Sequence changes in a minibinder against a Helicobacter DUF302 domain-containing protein

The target is a DUF302 domain-containing protein from Helicobacter.

Target sequence, possibly a single domain: MKITKTLLSFFMFASLVNAMEPIKSKYDFNTTYENAKNFLTQKNIPIFAEFDHSKNAKEVGLELNATKVIVFGNPKIGTFLMQENPQISMELPLKISIYEDTKHNTYITYTDIKELAKKYNIKNKQVVTNIDKLLQEIIKISTK

Starting binder sequence: QSLKQQLQAMIDIFEFFNGSSSSSSDDDDDEDSEENYENYKEIMKILKKLLNSGDEEIYEKMYEAFTHYFYEADDDDPNAMKYFLEALEKIQ

Backbone model:
Amino acid sequence: MKITKTLLSFFMFASLVNAMEPIKSKYDFNTTYENAKNFLTQKNIPIFAEFDHSKNAKEVGLELNATKVIVFGNPKIGTFLMQENPQISMELPLKISIYEDTKHNTYITYTDIKELAKKYNIKNKQVVTNIDKLLQEIIKISTK
Amino acid sequence: QSLKQQLQAMIDIFEFFNGSSSSSSDDDDDEDSEENYENYKEIMKILKKLLNSGDEEIYEKMYEAFTHYFYEADDDDPNAMKYFLEALEKIQ
């Protein structure tokens, strides 16, 4: 069965090409979460929704370490991207996820706008790069 | 809808990404950030003037300059904004 395990590993590696790499925070969950929200507010970036997955898990009788998602964006920028390819609407608005692992370390991950631009053939280089820079700033402020 | 409305949306996007103060949060005096912010301010003055012209040929030239900036300039070129300014200055 050694050959079968090797083939499965190769197949799983190809599936992980689209996975986001999480960034470890120096701060606890609450501080990381509030830092991200405060940055978005200071930049006047609308927050459309927040999801508390650990609260939702408790409501159905399951346990999940702290896990929250922030959904945010700029409608003018989102419309500009969707004018180029309306299929990207499946991936918008942008999202970040903040979660604790089993050791109570806090991590953040985010929409990979460069990978989305490649997937949906978005050619607006300046907007994509500026969104990526914004996402990097959110991560930096939230985790350091 | 109209070319003027599309240009206004492009201006709003440009302002959103470039309109914050460039130097206040870092310990370094970054001369490139200050030059880019000065270029940003001059670009915004020219864009406002050109958009108020009511001239469709000017609007077409503005759209070409924006297209070059958004789609053709390299994303890590520190001179992209300078070239955008130069293109706008040639519109008469």

All structures and binding outcomes here are computed predictions, based on a model's assessment of the interface rather than on measurement.

The first design changes the binder by p.Asp12Phe and p.Ala73Ser. Asp12, in helix 1, rests against target Lys76 and forms a salt bridge with it, while loop residue Ala73 grazes target Lys125 and Gln126. The variant ranks worse, so the starting sequence remains the working design. No reliable bound arrangement emerges. Losing the charge pair is a plausible cause, although the changes are not separated.

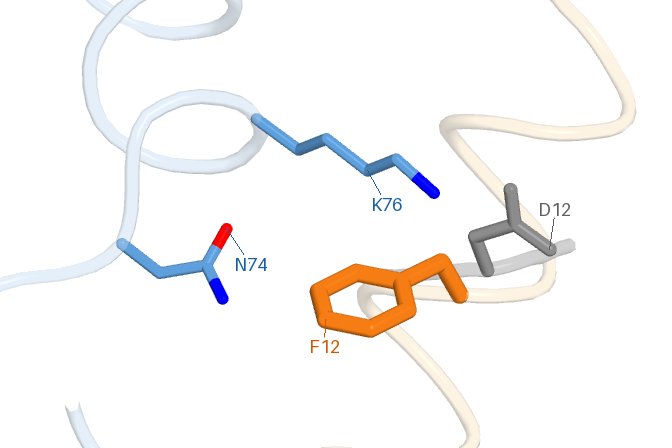
The binder change p.Asp12Phe is shown with the old side chain in gray, the new one in orange, and target Asn74 and Lys76 in blue. In every panel, a dashed line is a polar contact in that particular model; the discussion ignores those that don't recur across predictions.

Design 2 combines p.Gln6Pro, p.Tyr71Lys and p.Asp75Glu. Gln6 in helix 1 lightly contacts target Phe80 and Gln83, Tyr71 in helix 4 lies against target Lys123 and Asn124, and loop residue Asp75 hydrogen-bonds to target Thr129. Predicted affinity decreases, and the changes are dropped. The binder cannot be placed with confidence; proline may disturb helix 1, or lysine may be repelled by target Lys123.

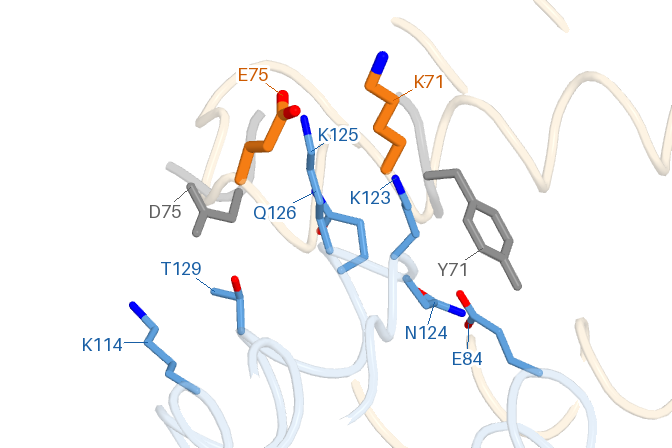
The changes p.Tyr71Lys and p.Asp75Glu are overlaid on the earlier pose, near target Glu84, Lys123, Asn124 and Thr129.

Design 3 makes only p.Asp75Pro, replacing the loop aspartate that hydrogen-bonds to target Thr129. It ranks better and becomes the working design. Pro75 nestles against target Lys125, Gln126 and Thr129, and binder Ser20 gains a hydrogen bond to target Lys43. Binder Phe70 loses contact with target Val127, and binder Asp74 loses its backbone hydrogen bond to target Gln126. Broader packing and a stiffer loop probably outweigh these losses.

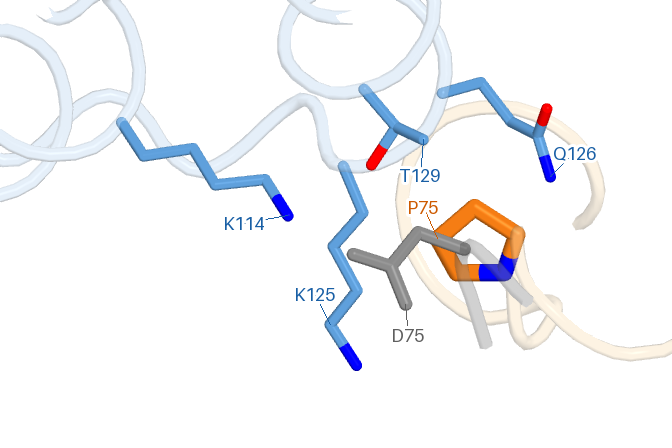
The change p.Asp75Pro appears beside target Lys125, Gln126 and Thr129.

In design 4, p.Pro75Glu replaces the ring lying against target Lys125, Gln126 and Thr129. The result is inferior by the score, so proline stays. Glu75 still reaches target Lys125 and Thr129, but target Gln126 loses its packing with binder positions 70 and 75 and its hydrogen bond with binder Tyr69. Although binder Phe70 regains target Val127, the flexible glutamate seems less able to organize this region.

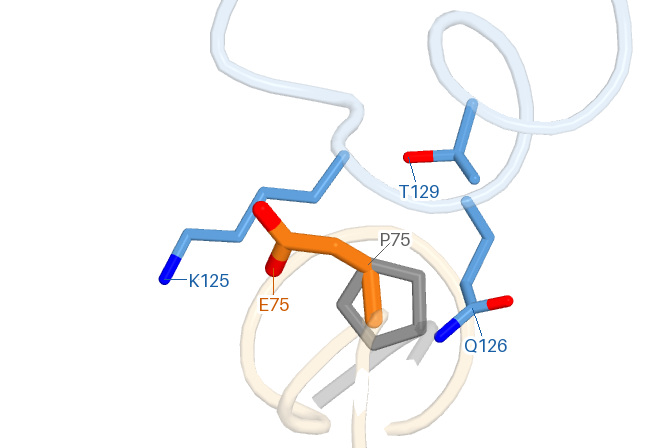
Target Lys125, Gln126 and Thr129 are drawn around p.Pro75Glu.

Design 5 introduces p.Ser25Asp, p.Tyr59Leu and p.Ala73Ser. Ser25 in helix 2 and Tyr59 in helix 4 have no persistent target contacts, and Ala73 only brushes target Lys125 and Gln126. Predicted affinity increases, and all three are carried forward. Ser73 hydrogen-bonds to target Gln126, while the other two stay off the interface. Binder Gln6 and Phe70 gain packing with target Phe80 and Val127, respectively, and the bond to target Lys43 disappears. The new hydroxyl is a plausible, unisolated contributor, which also casts suspicion on p.Asp12Phe in the first design.

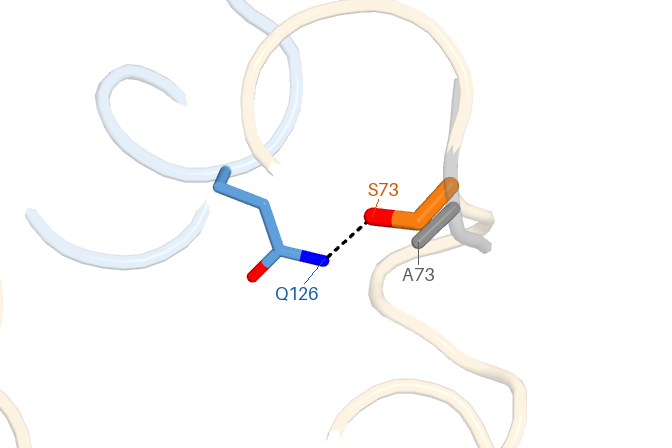
The change p.Ala73Ser is shown with target Gln126.

Design 6 carries p.Ser22Asn, p.Phe70Ile and p.Ala80Ser. Phe70, in helix 4, sits against target Asn124, Gln126 and Val127 and makes backbone hydrogen bonds with target Lys125 and Gln126. Loop residue Ser22 has no lasting target partner, and Ala80 in helix 5 skims target Gln126. This design ranks far worse and is discarded. Ile70 keeps the backbone bonds but packs only against target Asn124, and binder Tyr71 loses its hold on target Glu84. Contacts at the other two positions are unchanged, suggesting that a short, branched side chain cannot replace the ring.

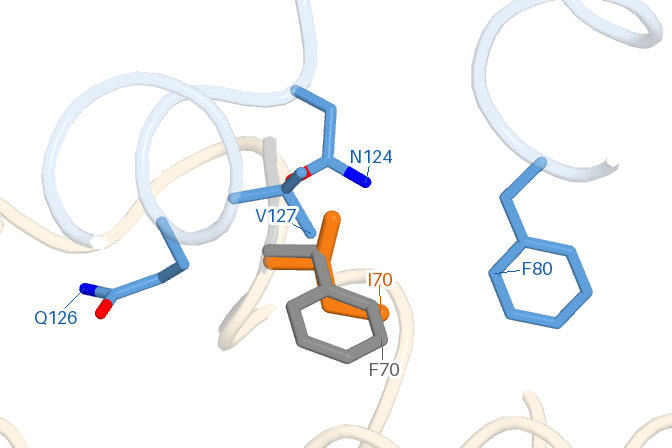
The change p.Phe70Ile is seen among target Phe80, Asn124, Gln126 and Val127.

Design 7 pairs p.Phe66Met in helix 4 with p.Asp76Asn in the following loop, where neither original residue steadily touches the target. It is superior by the score and becomes the working design. The replacements make no steady contacts either. However, binder Phe17 gains target Val127, and target Phe80 now meets binder Phe70 while losing binder Gln6 and Ala9. The binder may settle differently, but the contacts give no direct explanation.

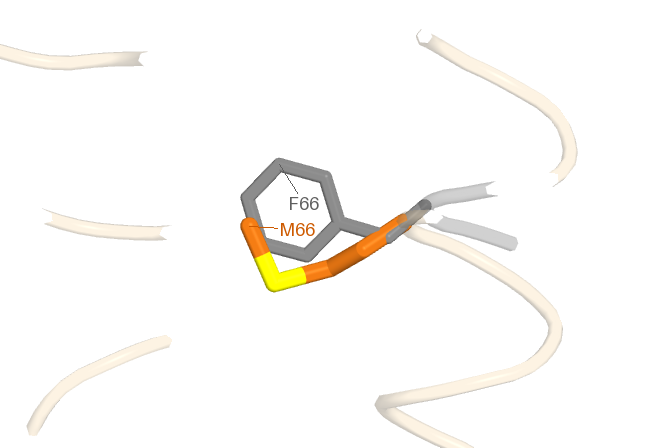
The change p.Phe66Met is shown with no target residue close enough to draw.

Design 8 brings together p.Phe16Trp, p.Phe70Asp, p.Asp74Glu and p.Pro75Gly. Phe16 in helix 1 covers target Ile45 and Ile77, and Phe70 contacts target Phe80, Asn124, Gln126 and Val127. Asp74 grazes target Gln126, and Pro75 meets target Lys125, Gln126 and Thr129. Predicted affinity decreases sharply, and none is kept. There is no dependable model of the complex. A charge beside nonpolar residues, a bulkier ring and a looser loop could each contribute.

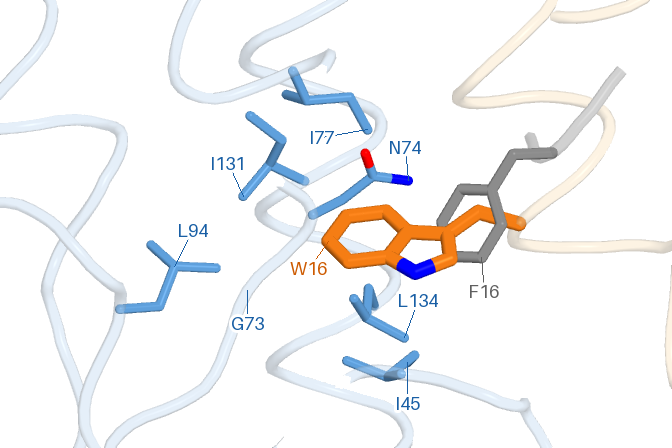
The change p.Phe16Trp is drawn with target residues including Ile45, Ile77 and Ile131.

Design 9 comprises p.Phe17Val, p.Ser20Thr, p.Phe70Tyr and p.Asp74Asn. Phe17 in helix 1 spans target Ile77, Val127 and Asn130, and Phe70 has the partners just described. Ser20 and Asp74 lightly touch target Lys43 and Gln126, respectively. The variant is far inferior by the score and is set aside. Val17 reaches only target Asn130, whereas Tyr70, Thr20 and Asn74 preserve their predecessors' contacts. Lost hydrophobic packing at binder position 17 is the likeliest cause, though the tyrosine hydroxyl may also carry a cost.

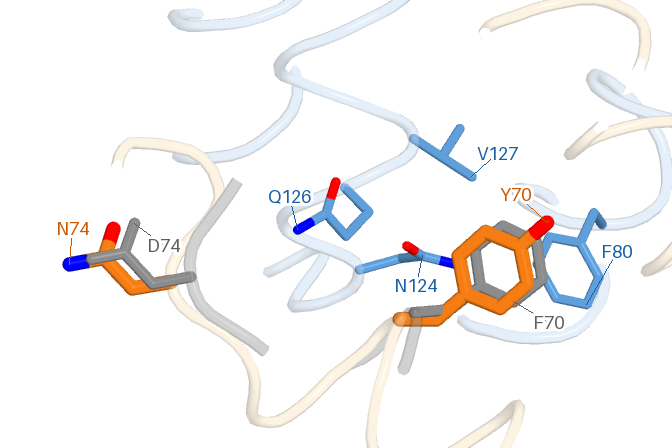
The changes p.Phe70Tyr and p.Asp74Asn appear with target Phe80, Asn124, Gln126 and Val127.

Design 10 applies p.Asp26Glu, p.Lys48Tyr, p.Thr67Met and p.Ala80Val, in helices 2, 3, 4 and 5, respectively. None of the old residues consistently contacts the target. It ranks better, and all four enter the working design. Met67 now leans on target Phe80, Val80 just reaches target Gln126, and the others remain off the interface. The longer, nonpolar methionine may help by covering more of the target's aromatic ring, but it is not tested alone.

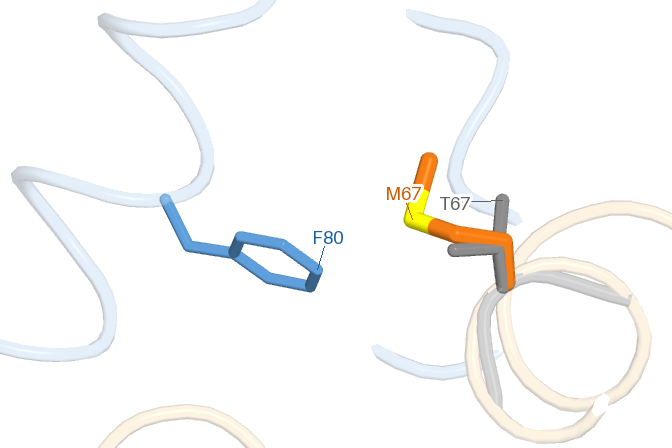
The change p.Thr67Met is shown next to target Phe80.

Design 11 contains p.Phe17Ser and p.Tyr69His. Phe17 lies against target Ile77, Val127, Asn130 and Ile131, while Tyr69 in helix 4 both packs against and hydrogen-bonds to target Gln126. A large decrease in predicted affinity follows, and the working design stands. The variant's placement is too uncertain to assign contacts. A small polar serine probably leaves the hydrophobic patch uncovered, and histidine may not reproduce the tyrosine's interactions.

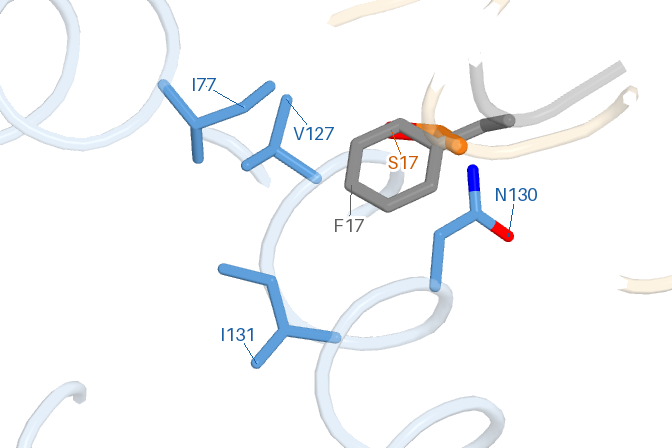
Target Ile77, Val127, Asn130 and Ile131 are drawn around p.Phe17Ser.

Design 12 makes p.Phe70Arg, p.Ser73Asn, p.Asp74Glu and p.Pro75Lys. All four original residues meet target Gln126: Phe70 and Pro75 as part of their wider packing, Ser73 by a hydrogen bond, and Asp74 only marginally. It ranks far worse and is not retained. No convincing complex is predicted. The new positive charges may be unwelcome near target Lys123 and Lys125, and both rings are lost, but individual effects cannot be resolved.

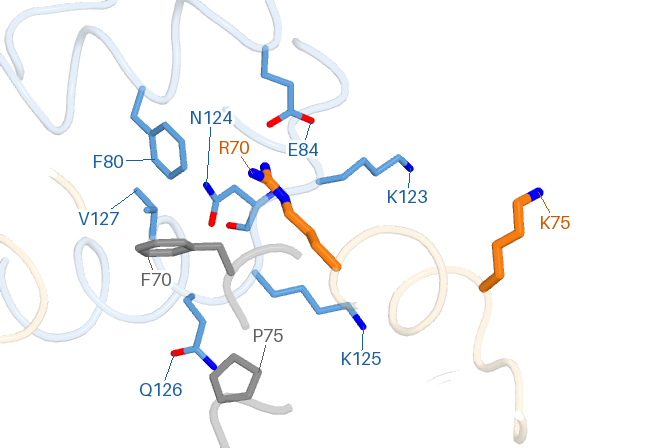
The changes p.Phe70Arg and p.Pro75Lys are overlaid on the earlier pose, with target residues including Phe80, Lys123, Lys125 and Gln126.

Design 13 has the single change p.Tyr69Gln, at the tyrosine that lies against and hydrogen-bonds to target Gln126. By the score it is far inferior, so tyrosine remains. Gln69 scarcely reaches that residue, binder Phe70 loses its packing with target Gln126 and Val127, and binder Gln6 loses a hydrogen bond to target Gln83. Hydrogen-bonding capacity alone appears insufficient here; the aromatic ring probably supports neighboring contacts as well as its own.

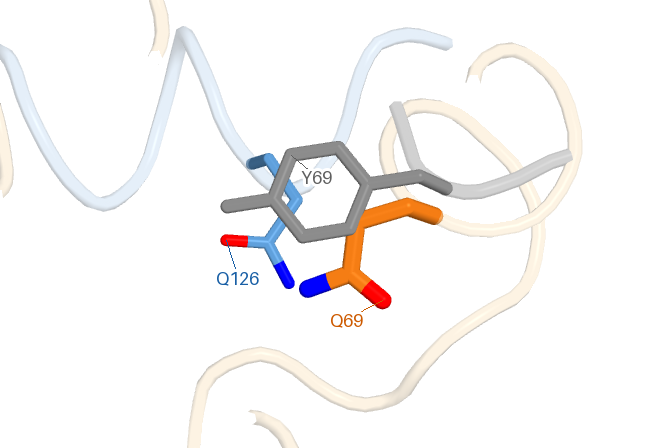
The change p.Tyr69Gln appears beside target Gln126.

Design 14 combines p.Asp32Gln in helix 3 and p.Met62Leu in helix 4, both at positions without lasting target contacts. It ranks about the same and is not adopted. Neither new residue engages the target. Binder Phe17 loses contact with target Ile131, apparently at little cost.

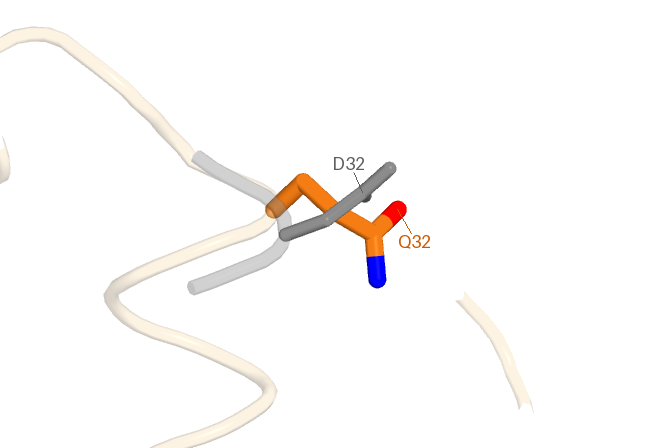
The change p.Asp32Gln is shown with no target residue in drawing range.

In design 15, p.Asp27Gly replaces a helix 2 aspartate that has no steady target partner. Predicted affinity is essentially unchanged, and the working design is kept. Glycine also stays off the interface, which probably explains why the lost charge matters little.

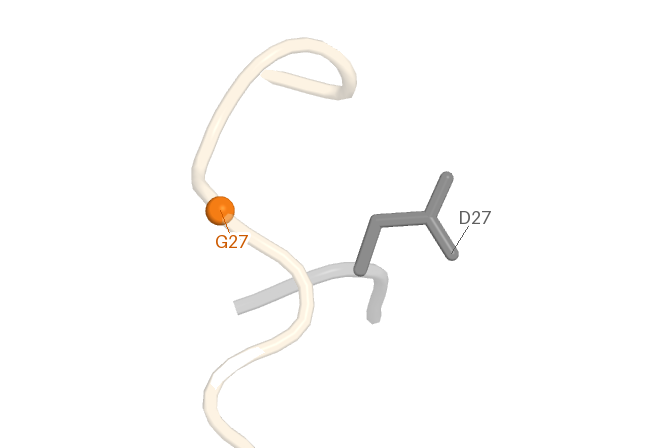
The change p.Asp27Gly is shown with the old binder overlaid on the new pose and no target residue nearby.

Design 16 introduces p.Gln5Asp in helix 1, p.Lys61Glu in helix 4 and p.Gln92Leu at the C terminus, none at a persistent target contact. It is comparable by the score, and the changes are left out. The replacements gain no stable contacts, suggesting that added negative charge at these positions has little net effect.

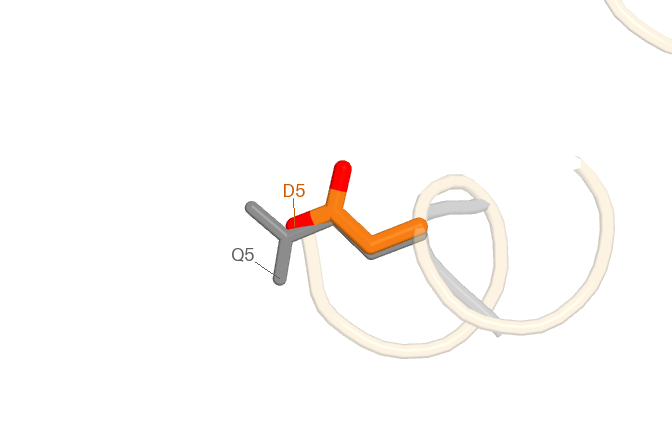
The change p.Gln5Asp is drawn without target residues, as none lies close enough.

The best overall is design 10, which ranks far better than the start and has a confidently predicted interface. It carries p.Ser25Asp, p.Asp26Glu, p.Lys48Tyr, p.Tyr59Leu, p.Phe66Met, p.Thr67Met, p.Ala73Ser, p.Asp75Pro, p.Asp76Asn and p.Ala80Val.

Final binder sequence: QSLKQQLQAMIDIFEFFNGSSSSSDEDDDDEDSEENYENYKEIMKILYKLLNSGDEEILEKMYEAMMHYFYESDPNDPNVMKYFLEALEKIQ

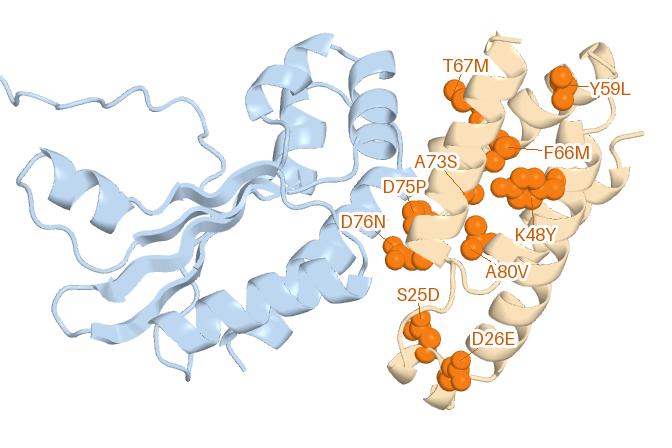
The final complex is shown with the target in pale blue, the binder in pale orange, and side chains that differ from the start as orange spheres.

The predictions favor a binder that covers the target's hydrophobic surface of Ile45, Ile77, Phe80, Val127 and Ile131 with large nonpolar side chains. Binder Met10, Ile13, Phe16 and Phe17 supply these from helix 1, and Met67 and Phe70 from helix 4. Around them, binder Asp12 pairs with target Lys76, while binder Gln6 and Tyr71 hydrogen-bond to target Gln83 and Glu84, respectively.

They also favor enclosing target Gln126 with binder Tyr69 and Phe70, a small hydroxyl at Ser73 and a rigid Pro75. Single changes support Tyr69 and Pro75; the other preferences are inferred from grouped changes or modelled contacts. On this evidence, the binder should avoid small residues at position 17, glutamine at 69, branched or charged residues at 70, glutamate at 75 and probably loss of the acid at 12. Changes away from the interface are often tolerated.